The target was Dester_0017, a UPF0235 family protein from Desulfurobacterium, or possibly one domain of it. Its binding site spanned several strands and the neighbouring loops, combining positively charged side chains with exposed prolines.

Target sequence: MLQVKKKGEAIEIEVKVQPKASRNKIEKVEEGRLKIKVTVPPEGGKANQKIIELLSKALKVPKRDIDIVKGETSRIKVVRIEGVTLANLQEKLGVKVVKIS

Starting minibinder, 67 residues: FLEEVIEELKLALRNGTSREAAYYIIYYLFYRRNGGKPPNEATDEELEEAYDLADRAFDRRERRERQ

Predicted complex (target, then binder):
């Protein structure tokens, strides 16, 4: 199940990124984290931009409301998202979620 | 392939290479071995395994440095 933290008006999730993968795709949940494949290089600016783009499209949330708050250079990243409910997250991503804080 | 990745990670850690640069080096090793072609869905898993090796190596180094 995707582990979700509530932070005021926002939520935080962990994402595990595979850079230079075969395609851009929000994959399944692994070990409480949302796995995301991106075709772009691993440099944090490009991968981070693509992650925000994919999440923005999937969740129908403006890119400015999505931030990477930890793990800028790591494959495991903490992403903060405003304007989405846990129900929206489950529906839009097709995953089960659990609030852990 | 993973044997080669391990040797390159040893060099990267010794030379102070950043974590992001190490991911790029791993991709390049994969790319050359894969006939100069990007991964497909089947070979994504092999590449992911190699990235996981890097994660473990850099996480271990970073934990020691913080203690």
């Amino acid at each position: 199940m995707l582990q979700v933290k509530k932070k005021g008006e926002a939520i935080e999730i962990e994402v595990k990124v595979q850079p230079k993968a075969s395609r851009n795709k929000i994959e399944k949940v692994e070990e409480g984290r949302l796995k995301i494949k991106v075709t772009v290089p691993p440099e944090g600016g490009k991968a981070n931009q693509k992650i925000i783009e994919l999440l923005s499209k999937a969740l129908k949330v403006p890119k400015r409301d999505i931030d990477i708050v930890k793990g800028e250079t790591s494959r495991i990243k903490v992403v903060r998202i405003e304007g989405v409910t846990l129900a929206n997250l489950q529906e839009k991503l097709g995953v089960k979620v659990v609030k852990i804080s | 392939f993973l044997e080669e990745v391990i040797e390159e990670l040893k060099l990267a850690l010794r030379n102070g290479t950043s974590r992001e640069a190490a991911y790029y080096i791993i991709y390049y090793l994969f790319y050359r071995r894969n006939g100069g072609k990007p991964p497909n869905e089947a070979t994504d898993e092999e590449l992911e395994e190699a990235y996981d090796l890097a994660d473990r190596a850099f996480d271990r180094r970073e934990r020691r440095e913080r203690q």

Every structure and every verdict on binding below came from computation, and none was measured.

At the start, the binder's third helix presented D44, E48, D52 and D55 to the target's basic K16, K35, K37 and R75, while Y51 lay against target Q18, P19 and R75. The second helix rested Y23 and Y24 on target P42, and Y27 on target K20. Each variant was made by substituting binder residues in the template, the best design so far, and was judged against it.

The Y23A/L47R variant was predicted to bind far worse. Y23 had lain against target P42 and R75, and L47 had grazed target Q18, P19 and K20. The variant could not be placed reliably, so its new contacts were unknown. Removing an aromatic ring from a proline surface could have been costly, as could adding positive charge near a lysine.

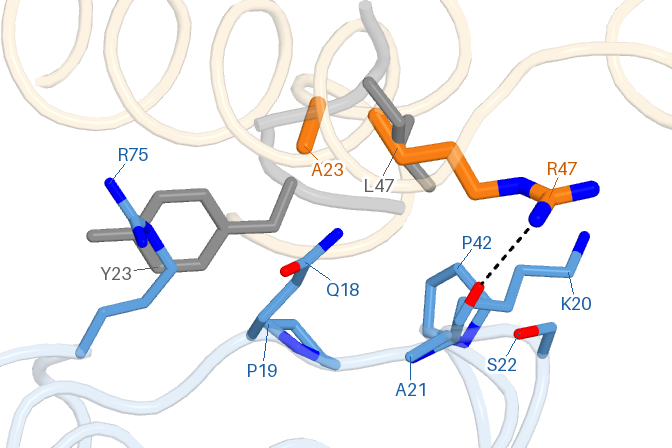
Binder Y23A and L47R near target Q18, P19, K20, P42 and R75, with old side chains in gray, new ones in orange and target residues in blue. The close-ups each come from a single predicted structure, whose polar contacts are dashed; some don't hold up in repeat predictions, and the text doesn't count them.

On assessment, F30L/K37R/N40S performed like the template in predicted binding and was not kept. Binder positions 30 and 37 made no lasting target contact before or after, and position 40 only brushed target S22 with either side chain. Binder P39 moved from target A21 to S22. These peripheral positions appeared to tolerate fairly conservative changes.

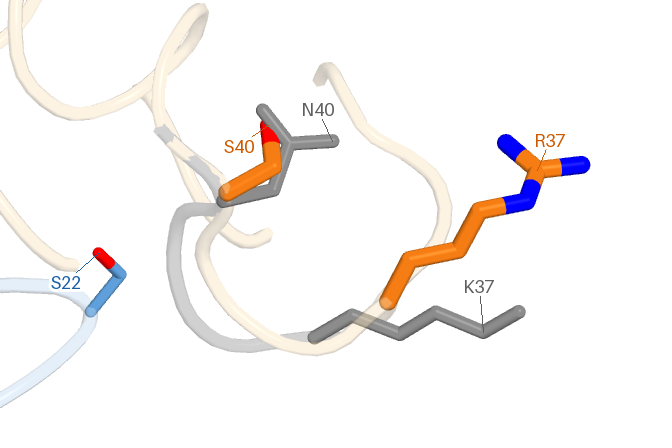
Binder K37R and N40S, with target S22.

With E48R/Y51L, the binder's expected affinity fell sharply. E48 had formed salt bridges with target K16, K35 and R75, while Y51 had both covered target P19 and hydrogen-bonded to its backbone. No dependable complex emerged. Arginine would probably be repelled by that basic cluster, and leucine has neither tyrosine's flat ring nor its hydroxyl, so either substitution could have been responsible.

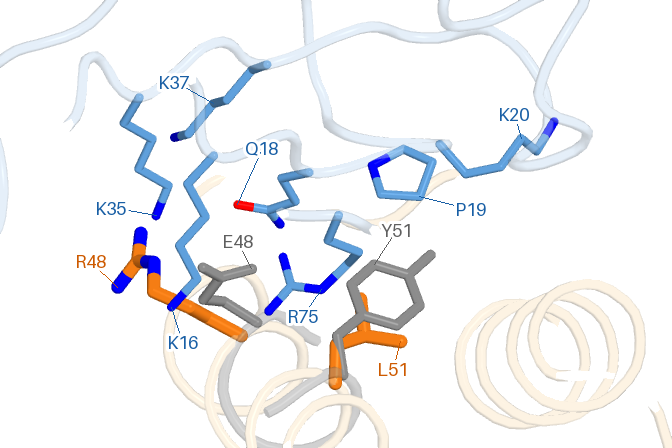
Binder E48R and Y51L laid onto the template's pose, near target K16, Q18, P19, K35 and R75.

L2Y/Y24R/L53I seemed to help predicted binding, and this variant became the template. Y24 had rested on target P42, whereas R24 lay against target E43 and formed a salt bridge with it. Binder positions 2 and 53 had no stable target contact in either form. The new charge pair was the most visible explanation, although it was not tested alone. Even a largely basic site can offer an acidic partner.

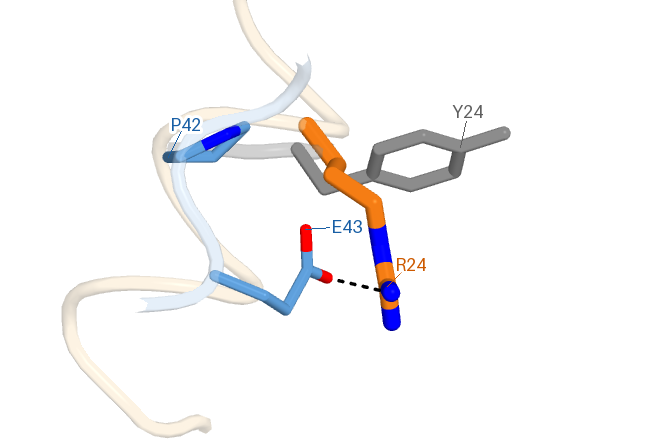
Binder Y24R beside target P42 and E43.

For R19V/Y27R/L47F, the prediction was much weaker binding, with no trustworthy placement. Y27 had leaned on target K20, while R19 had only skimmed target T73 and S74, and L47 the stretch around target P19. An aromatic ring can lie along a lysine's hydrocarbon stem, whereas arginine brings a like charge. That was one plausible cause, and crowding by F47 was another.

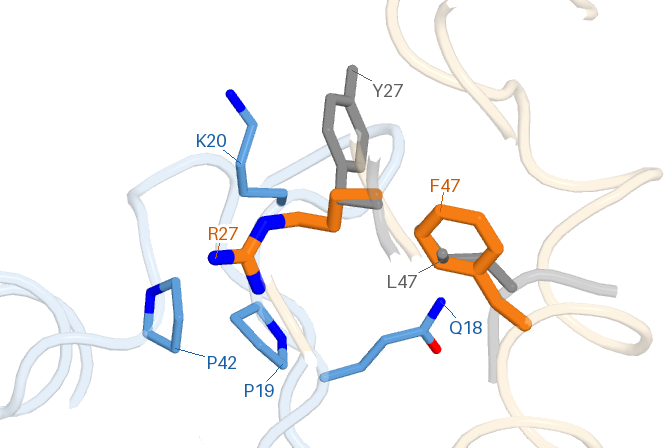
Binder Y27R and L47F laid onto the template's pose, near target Q18, P19, K20 and P42.

When modelled, D44S/Y51K fell far short of the template and found no convincing binding mode. D44 had hydrogen-bonded to the side chain and backbone of target S22 and formed a salt bridge with target K37. Serine can hydrogen-bond, but it is shorter and uncharged. Lysine at 51 would also replace the ring beside target R75 with a positive charge.

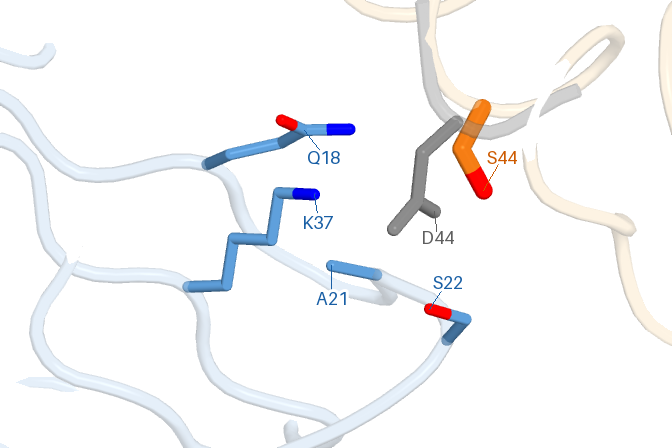
Binder D44S laid onto the template's pose, near target Q18, A21, S22 and K37.

When the binder carried D44L/Y51W, its computed affinity dropped steeply, and its position on the target was uncertain. Leucine roughly shares aspartate's branched shape but cannot make its polar bonds to target S22 and K37. Tryptophan is aromatic, yet bulkier than tyrosine and without its hydroxyl. Resemblance alone was apparently insufficient at one or both positions.

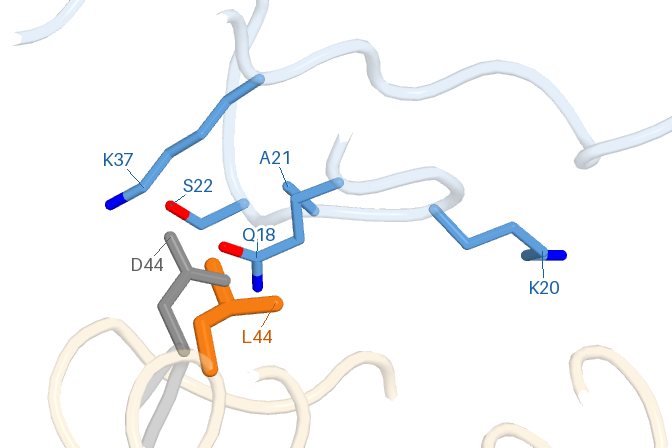
Binder D44L laid onto the template's pose, near target Q18, K20, A21, S22 and K37.

R19A/E20V appeared to hurt predicted binding badly, leaving no reliable complex. R19 had only light contact with target T73 and S74, and E20 had lain against target E43. These modest contacts did not readily explain so large a loss. The shorter side chains may have failed to reach the target's loops, and valine is also less suited to a helix.

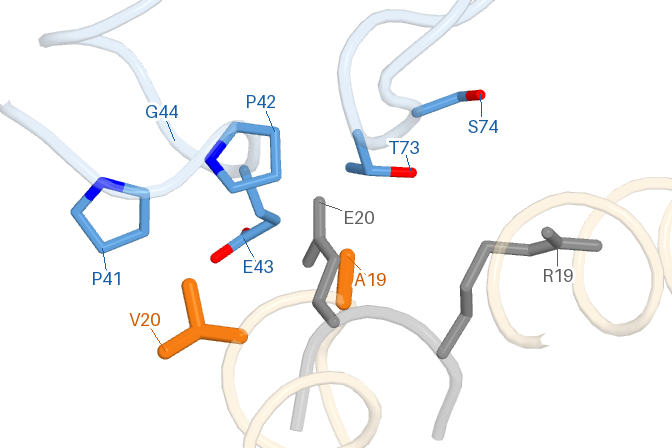
Binder R19A and E20V near target P42, E43, G44, T73 and S74.

The L11I/A22G variant was predicted to bind better, and both substitutions were carried forward. Neither position 11, in the first helix, nor position 22, in the second, held a target contact before or after. The helices may have settled differently against each other, but the contacts left the gain unexplained.

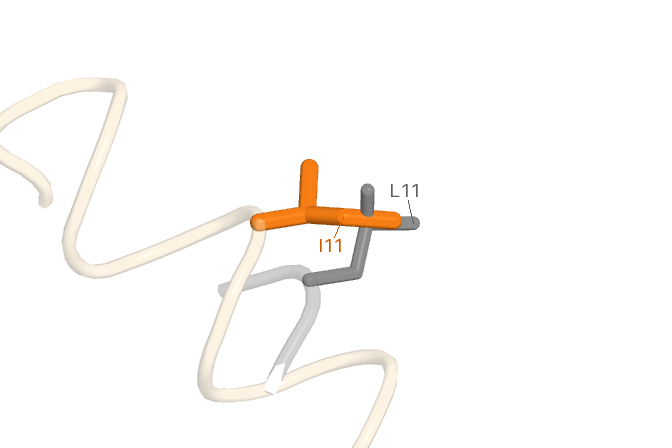
Binder L11I, with no target residue close enough to be drawn.

Assessed alone, D44Y greatly underperformed the template in predicted binding and gave no credible placement. This isolated the importance of position 44, which had previously changed only alongside Y51. A large neutral ring presumably could not reproduce aspartate's compact hydrogen bonding to target S22 or its charge pairing with target K37.

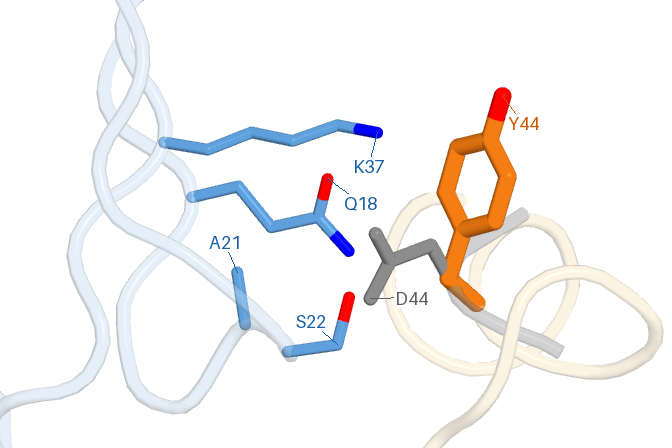
Binder D44Y near target Q18, A21, S22 and K37.

With L47P/E48R in place, expected affinity fell a long way, and no binding mode could be trusted. The charge reversal again removed the acid that had bridged target K16, K35 and R75. L47 had made only glancing contact, but proline lacks a backbone amide hydrogen and could have distorted the third helix.

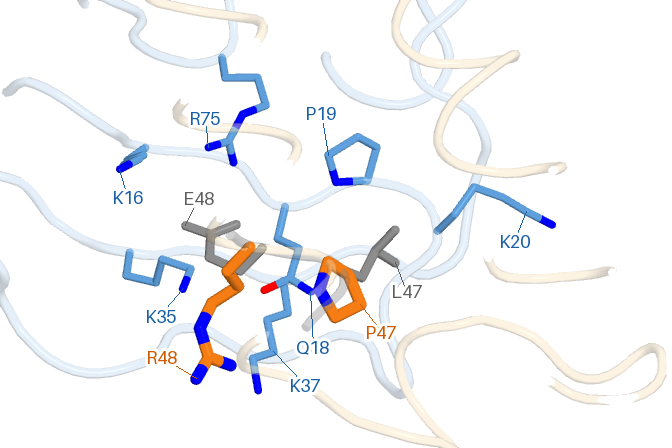
Binder L47P and E48R laid onto the template's pose, near target K16, Q18, P19, K35 and R75.

E45R seemed to harm computed binding, though less drastically. E45 had merely grazed target K37, whereas R45 put a positive charge close to target K35. Binder E48 lost its salt bridges to target K16 and R75, and a new hydrogen bond from Y23 to the backbone of target R75 evidently did not compensate. A marginal residue could thus matter, probably through its charge.

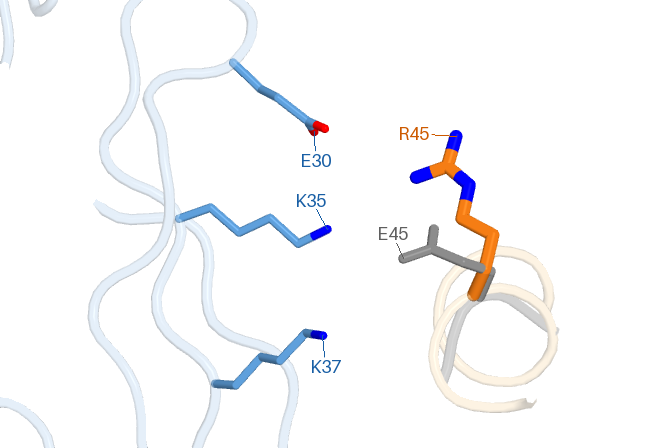
Binder E45R near target E30, K35 and K37.

For E20Q/L47R/D55E, the forecast was far poorer binding, without a dependable complex. E20 had touched target E43 and T73, and D55 had formed a salt bridge with target R75. Both substitutions were mild, one removing a charge and the other lengthening an acid. L47R, near target K20, had now appeared in two large losses, which made it a suspect without establishing it as the cause.

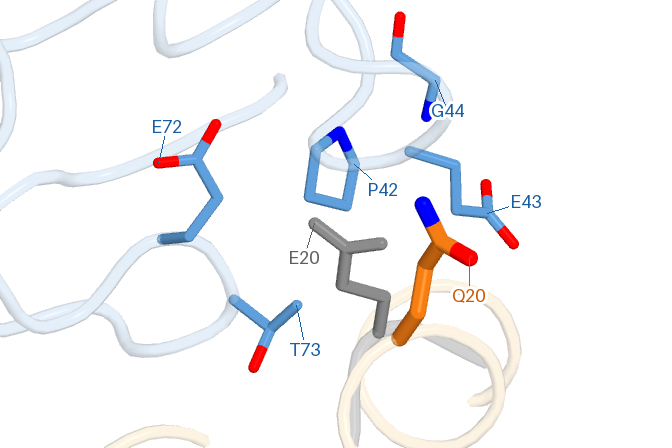
Binder E20Q laid onto the template's pose, near target P42, E43, G44, E72 and T73.

Once modelled, R24L/L47F/Y51M trailed the template by a wide margin and could not be positioned with confidence. Leucine could not keep R24's salt bridge to target E43, and methionine could not supply Y51's ring or its hydrogen bond to target P19. Phenylalanine added bulk where L47 had made little contact. Any of these might have contributed.

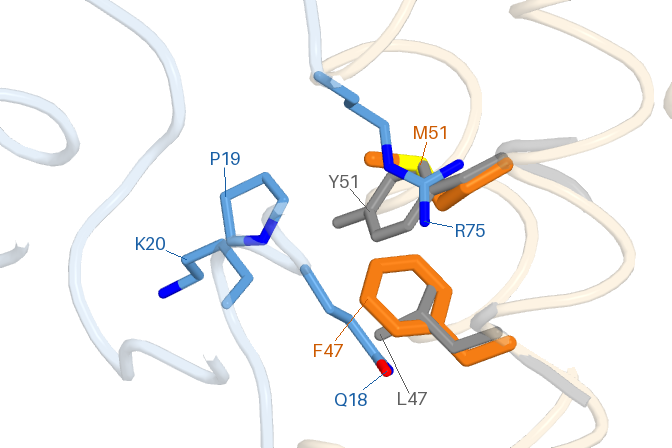
Binder L47F and Y51M near target Q18, P19, K20 and R75.

When the binder carried E41G, its predicted affinity rose, and the variant became the template. E41, in the loop before the third helix, had formed a salt bridge with target R23, whereas glycine only brushed target S22. Binder D44 also lost contact with target A21. In exchange, Y23 gained contact with target S74 and a hydrogen bond to the backbone of target R75, and Y27 reached target P41. A more flexible loop may have let the second helix seat better, outweighing the lost salt bridge.

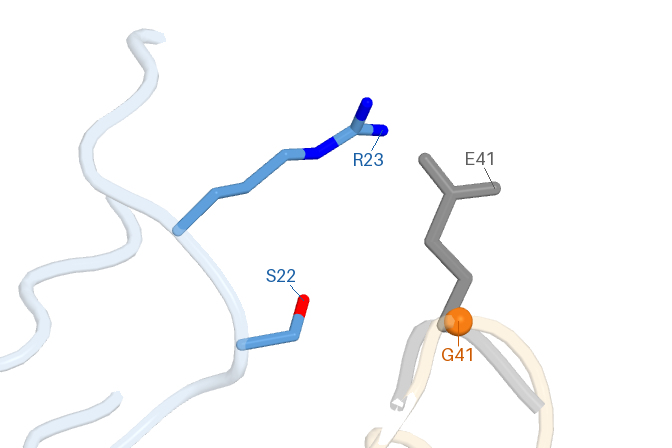
Binder E41G beside target S22 and R23.

I6R seemed not to matter for modelled binding and was left out. Neither side chain at this first-helix position engaged the target consistently, which may be why the added positive charge was tolerated.

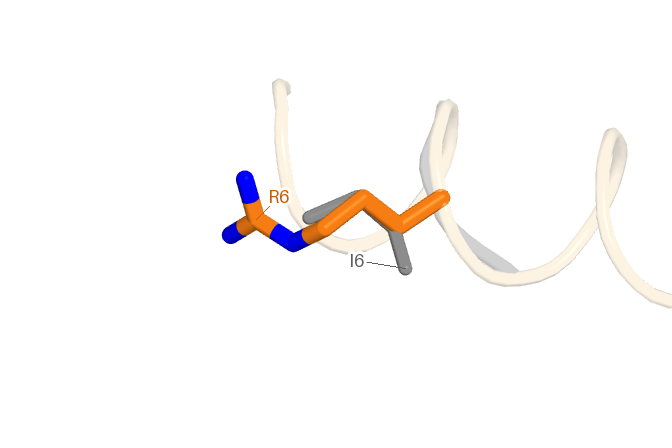
Binder I6R, with no target residue near enough to show.

The P39S/D44W variant was predicted to bind much worse and had no reliable placement. P39 had rested on target A21 and S22, while D44 had hydrogen-bonded to target Q18 and S22 and paired with target K37. Serine may have loosened the loop, but the outcome also matched every other replacement of D44. Small, aliphatic and aromatic substitutes all lacked its carboxylate.

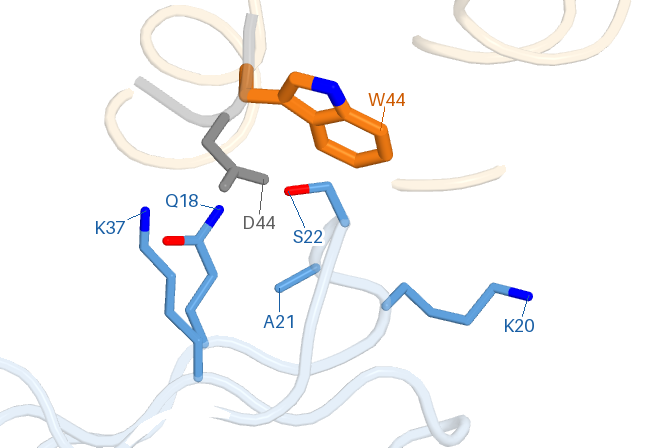
Binder D44W near target Q18, K20, A21, S22 and K37.

On assessment, I26V/Y28E outperformed the template in predicted binding and was kept. Neither second-helix position had a steady target contact before or after, so direct contacts did not explain the gain. Valine may have adjusted the binder's internal packing, or the extra negative charge may have suited the basic site from a distance.

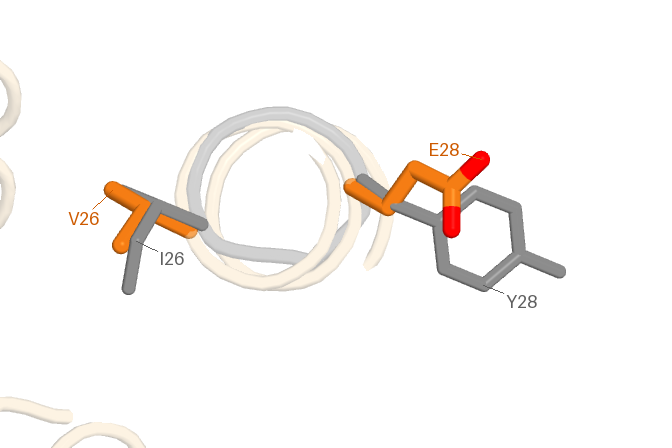
Binder I26V and Y28E, with no target residue close enough to be drawn.

The best design overall carried L2Y/L11I/A22G/Y24R/I26V/Y28E/E41G/L53I. It was predicted to bind far better than the starting design, with a confidently modelled interface.

Final sequence: FYEEVIEELKIALRNGTSREAGYRIVYELFYRRNGGKPPNGATDEELEEAYDIADRAFDRRERRERQ

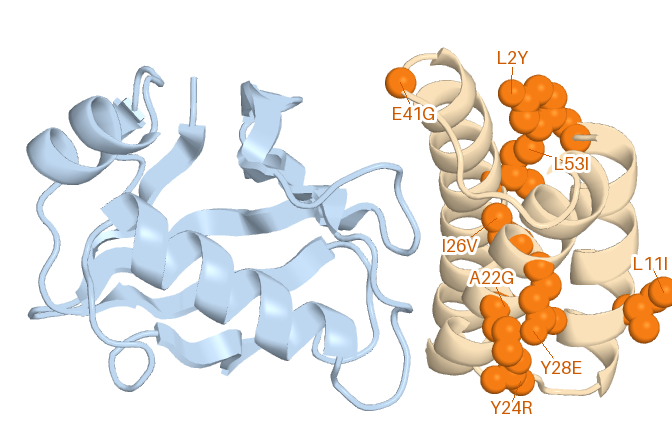
The whole final complex, with the target in pale blue, the binder in pale orange and the side chains that differ from the start as orange spheres.

Against this target, the predictions favored an acidic face on the binder's third helix. That meant aspartate at 44 for target Q18, S22 and K37, glutamate at 48 for target K16, K35 and R75, and D52 and D55 as further partners for target R75. Among these acids, tyrosine at 51 supplied a ring and a hydrogen bond at target P19. Of these positions, only 44 was tested alone.

On the second helix, the favored design set tyrosines against the target's loops: Y23 on target P42, S74 and R75, Y27 on target K20 and P41 through E43, and Y31 on target K20, each also making a hydrogen bond. Arginine at 24 paired with target E43, and the long side chains of R19 and E20 reached target S74 and T73, respectively. In the binder's loop, P39 covered target A21 and S22, and glycine was preferred to glutamate at 41.

The predictions argued against replacing D44, putting positive charge at binder positions 45 or 48, and, less directly, stripping out the interface tyrosines or altering L47. They also rewarded some substitutions with no direct target contact, which made the binder's supporting structure worth exploring while its acidic and aromatic contacts stayed intact.